User: The target is the Fe-S cluster assembly protein HesB from a Streptosporangiales bacterium.

Target sequence: MLALTDNAVSVIRQLASTTETPETTGVRIATSDEETLSLALAPEATDGDQVVENQGARVYLAGDAATLLNDRTLDAAVEEDGSVQFFVAPDAPETPQEG

Starting nanobody sequence: QVQLQESGGGLVQAGGSLRLSCAASGSISSIDAMGWYRQAPGKEREFVATILPSGNIYYADSVKGRFTISRDNAKNTVYLQMNSLKPEDTAVYYCAVERGVTYPGGGGYFYWGQGTQVTVSS

Reply: The structures are computed rather than measured, as is whether each swap strengthens, weakens or preserves binding.

User: Does R99Y, in the binder's CDR3, make it less effective at binding the target?

Reply: Yes, it is predicted to be less effective. Neither the arginine nor the tyrosine version has a reliable pose, so contacts cannot explain why. The starting design remains the running best.

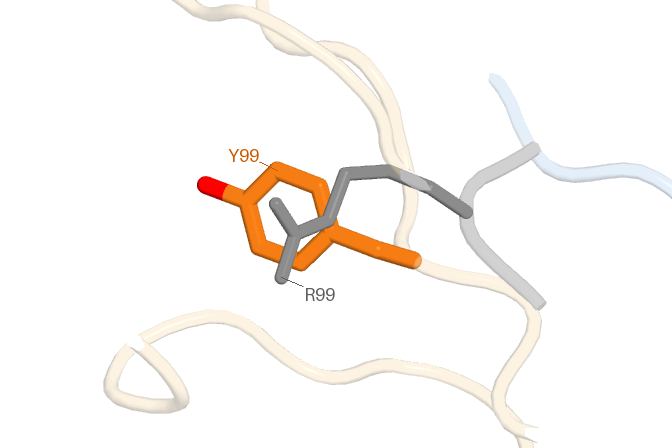
R99Y, with the old binder laid onto the new pose, the old side chain gray and the new one orange; target residues, blue in close-ups, are too distant to draw. Only one of the repeated predictions is pictured each time, with dashes for its possible hydrogen bonds; some don't hold up in repeat predictions, and the text doesn't count them.

User: Do the CDR3 swaps G100H and G106Y leave binding unchanged?

Reply: No, predicted binding goes down, and both are dropped. Replacing glycines with rings adds bulk and restricts the loop, but with no dependable placement on the target, the cause stays open.

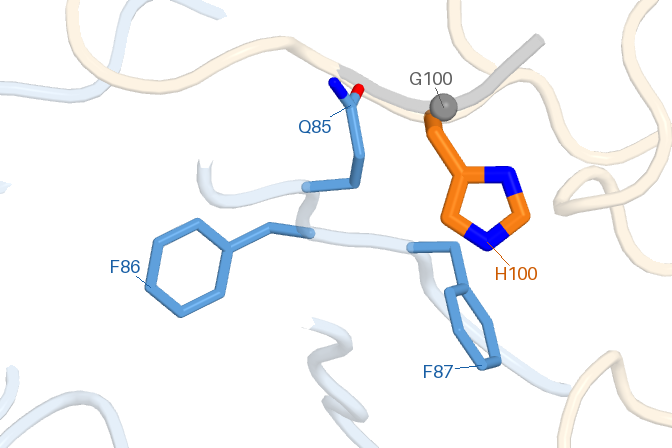
G100H beside target Q85, F86 and F87.

User: Rank Y58F in CDR2 plus Y103F in CDR3 against the running best: which binds more strongly?

Reply: The candidate is predicted to be stronger and becomes the running best. A credible pose now emerges. Binder F58 rests against target T73 and A89. Binder F103 nestles among target L15, V27, L39, A40, L41, V84 and F86, and forms a backbone hydrogen bond with V84.

Each swap removes a hydroxyl, which plausibly suits the nonpolar pocket around F103, though neither is tested alone.

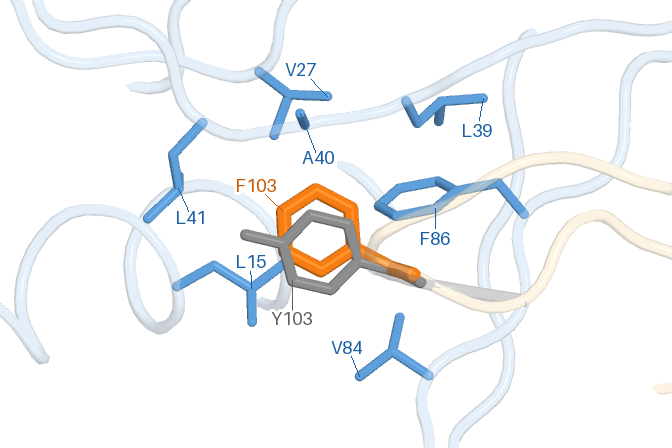
Y103F among target L15, V27, L39, A40, L41, V84 and F86.

User: True or false: compared with the running best, G100T changes binding very little.

Reply: False; modelled binding deteriorates sharply, so glycine stays. Binder G100 grazes the target strand at Q85, F86 and F87, while the threonine version cannot be placed reliably. A branched side chain may not fit there, or the loop may need a backbone shape that glycine adopts more easily.

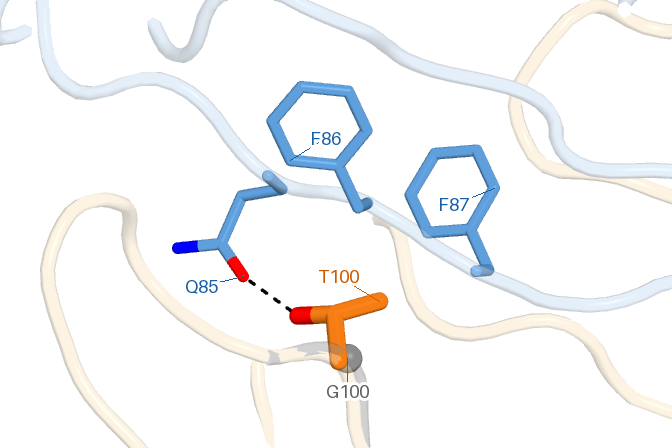
G100T next to target Q85, F86 and F87.

User: Any binding penalty from E98R with G106T, both in CDR3?

Reply: None; the prediction is a bonus, and both carry forward. Binder E98 lies against target F87 and hydrogen-bonds to the V88 backbone. R98 keeps a bond to that backbone and forms a salt bridge with target D91, an acid better matched by a positive charge. Binder T106 packs against target L37 and S38, which glycine only brushes.

Binder P104 also gains contact with target A40, and binder F110 with target D91. Either swap could account for the improvement.

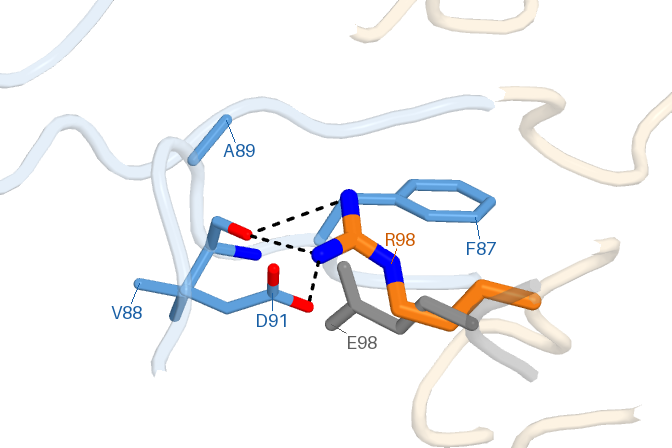
E98R with target F87, V88, A89 and D91.

User: Is I31V in CDR1, with F103Y and G105L in CDR3, harmful or helpful to the complex?

Reply: Very harmful in the prediction, so none is kept. Binder V31 touches target E79 and Q85 just as isoleucine does. Binder Y103 brings a hydroxyl into the nonpolar pocket and loses target V27. Binder L105 gives up glycine's backbone hydrogen bond with target L39.

Nearby, binder P104 leaves target A40 and binder G107 loses its backbone bond with target L37, suggesting that this stretch of loop is displaced.

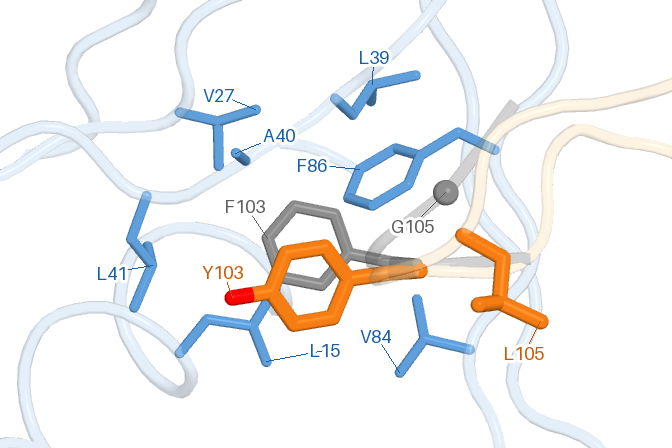
F103Y and G105L with target L15, V27, L39, A40 and F86.

User: Do R99V and G100L render the binder less effective?

Reply: Yes, it is expected to be far less effective, and the running best stands. Binder R99 and G100 only skim the target around F87, yet the candidate has no trustworthy pose. Losing the glycine is a plausible cause, given G100T, but R99V may contribute.

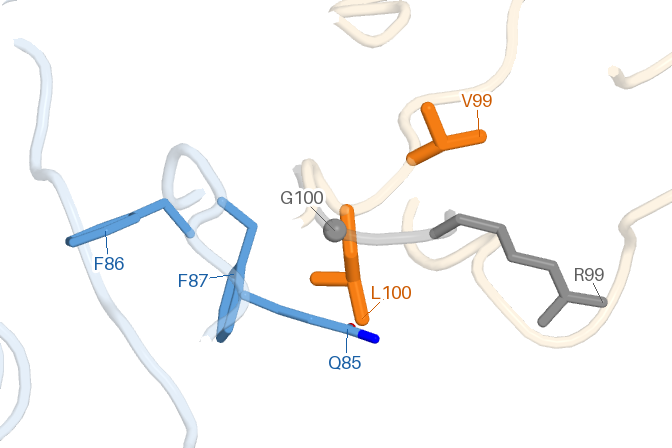
G100L and R99V near target Q85, F86 and F87.

User: Does pairing G100I with T102Y in CDR3 leave binding unchanged?

Reply: No, computed binding falls steeply, and the pair is discarded. In the running best, binder T102 hydrogen-bonds to target Q85, on the strand that binder G100 grazes. Two bulkier residues might crowd that strand, but the candidate's placement is too uncertain to tell.

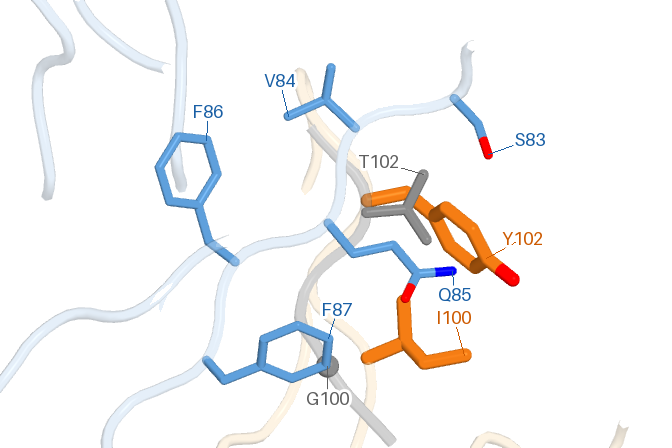
T102Y and G100I along target S83 through F87.

User: Rank P53Y in CDR2 plus P104W in CDR3 against the running best: which binds more strongly?

Reply: The running best, by a wide predicted margin. Binder P53 sits against target F87, and binder P104 against target A40. With large aromatics in their place, no convincing pose emerges. The prolines may provide both a compact fit and loop rigidity, and both stay.

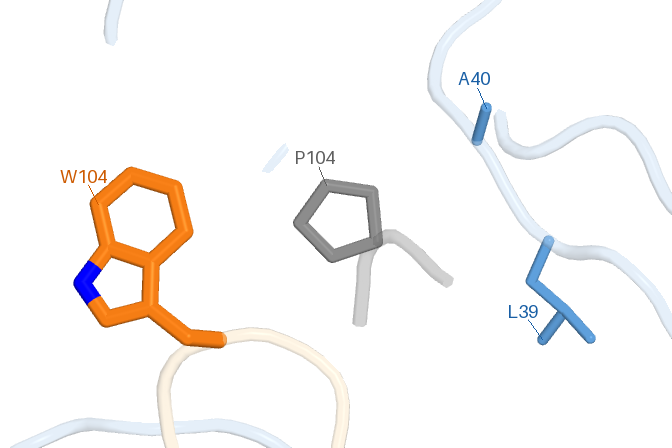
P104W near target L39 and A40, with the candidate laid onto the earlier design's pose.

User: True or false: L52V in CDR2, with G100Y and P104F, changes binding very little.

Reply: False; predicted binding deteriorates badly, so nothing carries forward. Binder L52 spans target D75, F87 and A89, which a shorter valine might not manage. The other swaps put rings where small residues approach target F86 and A40. Without a reliable pose, these remain possibilities.

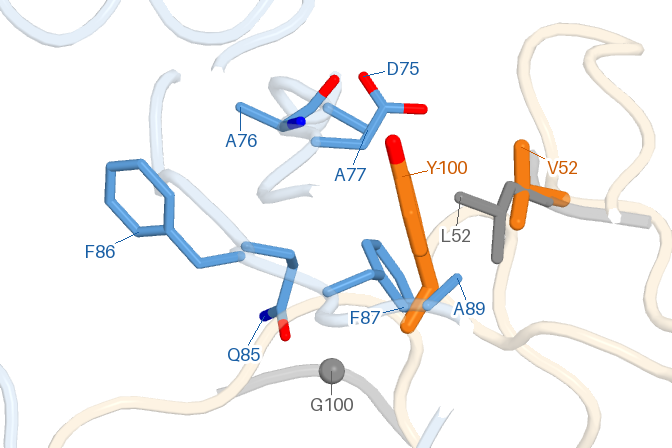
G100Y and L52V near target D75, Q85, F86, F87 and A89, with the candidate laid onto the earlier design's pose.

User: Any binding penalty from G105T, T106I and F110H, all in CDR3?

Reply: Yes, a large computed penalty, and the candidate is set aside. Binder I106 adds contacts with target S32 and T36, while binder H110 hydrogen-bonds to target E94 but loses D91. Binder T105 lacks glycine's backbone bond with target L39.

Target Q85 now bonds to the backbone of binder G100 instead of to T102, and binder P104 and G107 lose their holds on target A40 and L37. The resemblance to the G105L candidate suggests that position 105 needs glycine.

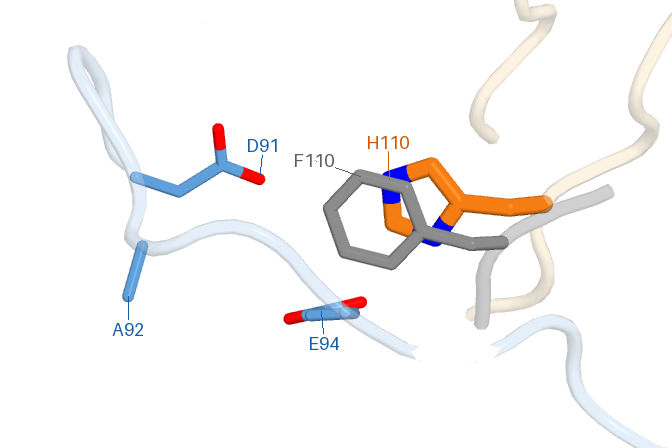
F110H with target D91, A92 and E94.

User: Is V101Y, in CDR3, harmful or helpful to the complex?

Reply: Very helpful, according to the prediction, and this becomes the running best. Binder V101 packs against target L39 and pairs its backbone with target F86. Tyrosine keeps both interactions and also packs against target L37 and F86.

The larger ring probably covers this hydrophobic strand surface more fully. That apparently outweighs the lost hydrogen bonds from binder T102 to target Q85 and binder G107 to target L37.

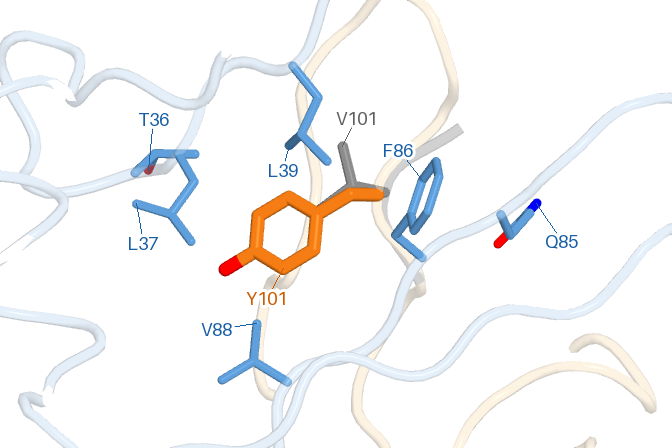
V101Y among target T36, L37, L39, F86 and V88.

User: Do P104A and Y111D, both in CDR3, make the binder less effective?

Reply: Yes, much less effective as modelled, so both are rejected. Binder P104 rests on target A40, whereas binder Y111 has no lasting target contact. The candidate lacks a dependable pose. Alanine might loosen the loop, or aspartate might be unwelcome near an acidic target.

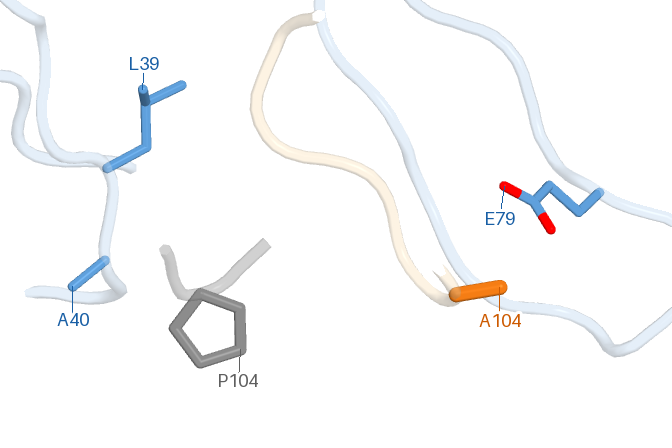
P104A near target L39, A40 and E79, with the candidate laid onto the earlier design's pose.

User: Does N56Q in CDR2, together with Y111R, leave binding unchanged?

Reply: No, predicted binding drops a long way, and the running best holds. Binder N56 hydrogen-bonds to target D75; the longer glutamine loses that bond and merely brushes target T5 and T73. Binder R111 only grazes target E98 and G99.

Contacts form with target A77 and P90, but binder L52 no longer packs against target F87, nor binder R98 against target D91. Asparagine's length may matter, though the swaps are not separated.

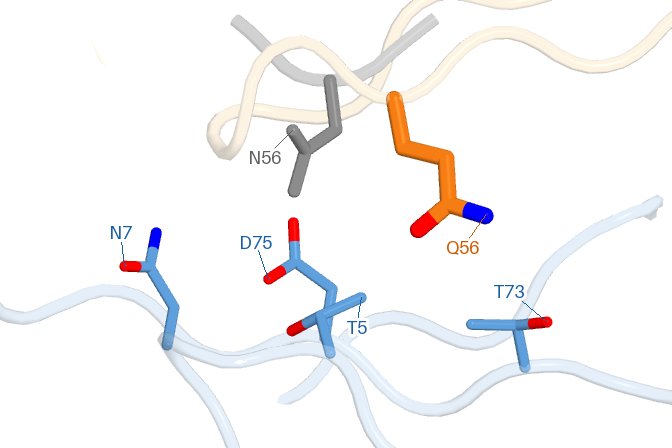
N56Q with target T5, N7, T73 and D75.

User: Rank T102Y plus Y111F against the running best: which binds more strongly?

Reply: The running best is predicted to bind more strongly and is retained. Binder T102 lightly touches target L39, V84 and Q85, while tyrosine settles against Q85. Binder position 111 makes no stable target contact with either ring. These contacts do not explain the decline.

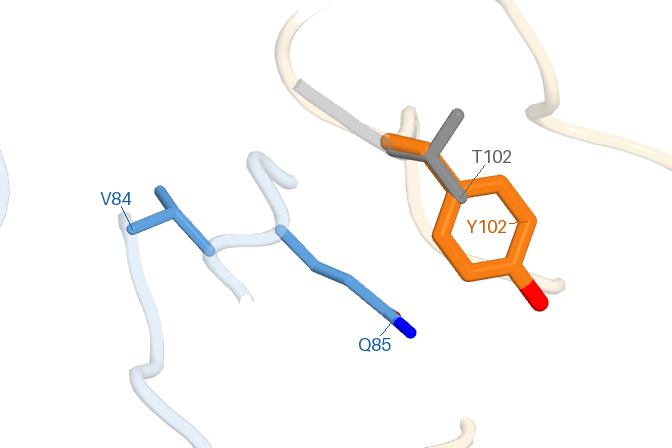
T102Y beside target V84 and Q85.

User: True or false: F58I with Y101L changes binding very little.

Reply: False; computed binding deteriorates greatly, and both aromatics stay. Binder F58 covers target T73 and A89, and binder Y101 covers target L37, L39 and F86. The candidate cannot be placed with confidence. Both replacements are hydrophobic, so ring shape or reach probably matters at one or both sites.

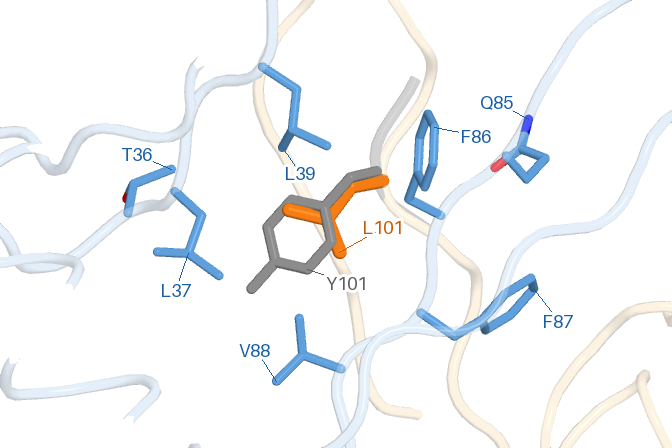
Y101L with target L37, L39, F86 and V88.

User: Any binding penalty from Y101F, P104I and G107F in CDR3?

Reply: Yes, a heavy predicted penalty, so none is adopted. Binder F101 keeps tyrosine's contacts and adds target F87 and V88. Binder F107 leans on target L37 and V88, where glycine only skims T36 and L37.

However, binder I104 loses target A40, and binder F103 loses its packing against target V84 and F86, along with its backbone bond. The new contacts seem to come at the cost of seating F103 in its pocket.

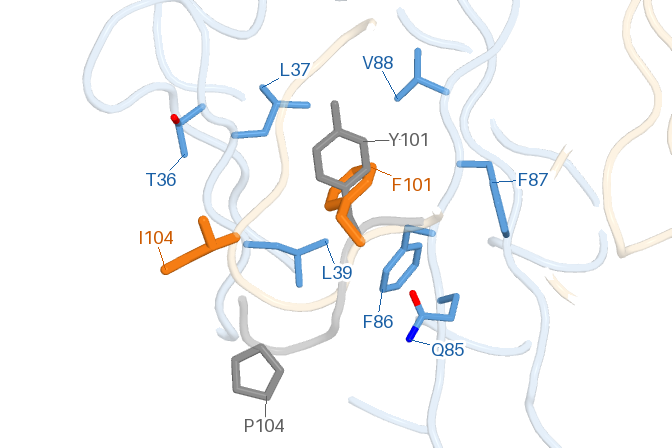
Y101F and P104I with target L37, L39, F86, F87 and V88.

User: Are R99K, Y109Q and F110K, together in CDR3, harmful or helpful to the complex?

Reply: Helpful in the prediction, making this the running best. Binder F110 by now only grazes target Q97, whereas K110 forms a salt bridge with target D91 and hydrogen-bonds to the A92 backbone. Binder K99 brushes target F87 as arginine does, and binder Q109 gives up a faint contact with target T36.

Binder F103 loses its backbone bond with target V84 but stays in the pocket. The new charge pairing is the likeliest explanation, although no candidate isolates it.

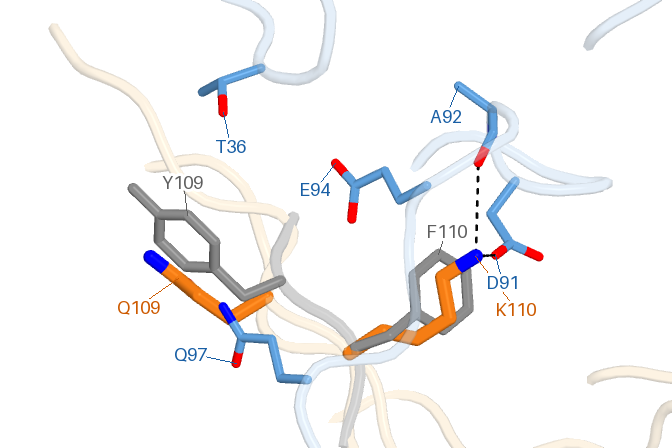
F110K and Y109Q with target T36, D91, A92, E94 and Q97.

User: Which design is best overall?

Reply: That candidate, which carries Y58F, E98R, R99K, V101Y, Y103F, G106T, Y109Q and F110K. It is predicted to bind far better than the start, with a confidently modelled interface.

Final sequence: QVQLQESGGGLVQAGGSLRLSCAASGSISSIDAMGWYRQAPGKEREFVATILPSGNIFYADSVKGRFTISRDNAKNTVYLQMNSLKPEDTAVYYCAVRKGYTFPGTGGQKYWGQGTQVTVSS

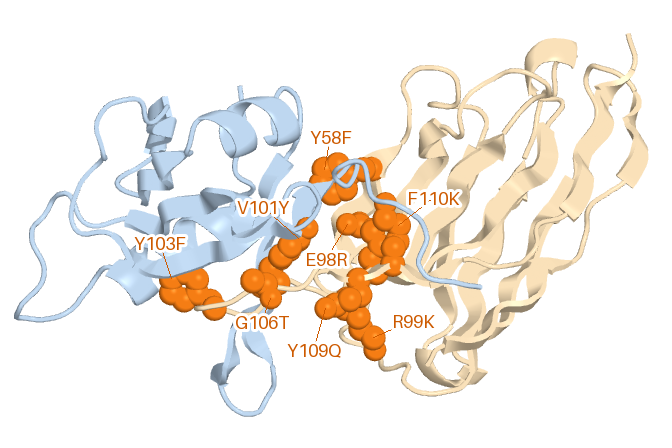
The whole final complex, with the target pale blue, the binder pale orange and side chains that differ from the start as orange spheres.

User: What does this target want from a binder?

Reply: The predictions favor CDR3 aromatics on the target's hydrophobic strands. Binder Y101, the clearest single gain, covers target L37, L39 and F86, while binder F103 fills the pocket reaching to target L15 and V27. Backbone hydrogen bonds tie binder Y101 to target F86 and binder G105 to target L39.

They also favor positive side chains at binder 98 and 110, facing target D91, which also accepts a hydrogen bond from binder framework residue Y37. In CDR2, the small polar S54 and N56 bond to target D75, while the nonpolar L52, P53 and F58 cover the target around T73, F87 and A89.

They disfavor replacing binder G100, P104 or G105, lengthening N56, or trading the rings at 58 and 101 for aliphatic chains, though of these only G100 is changed alone. Extra contacts appear worthwhile only when the loop still lies along the target's strands with binder F103 seated.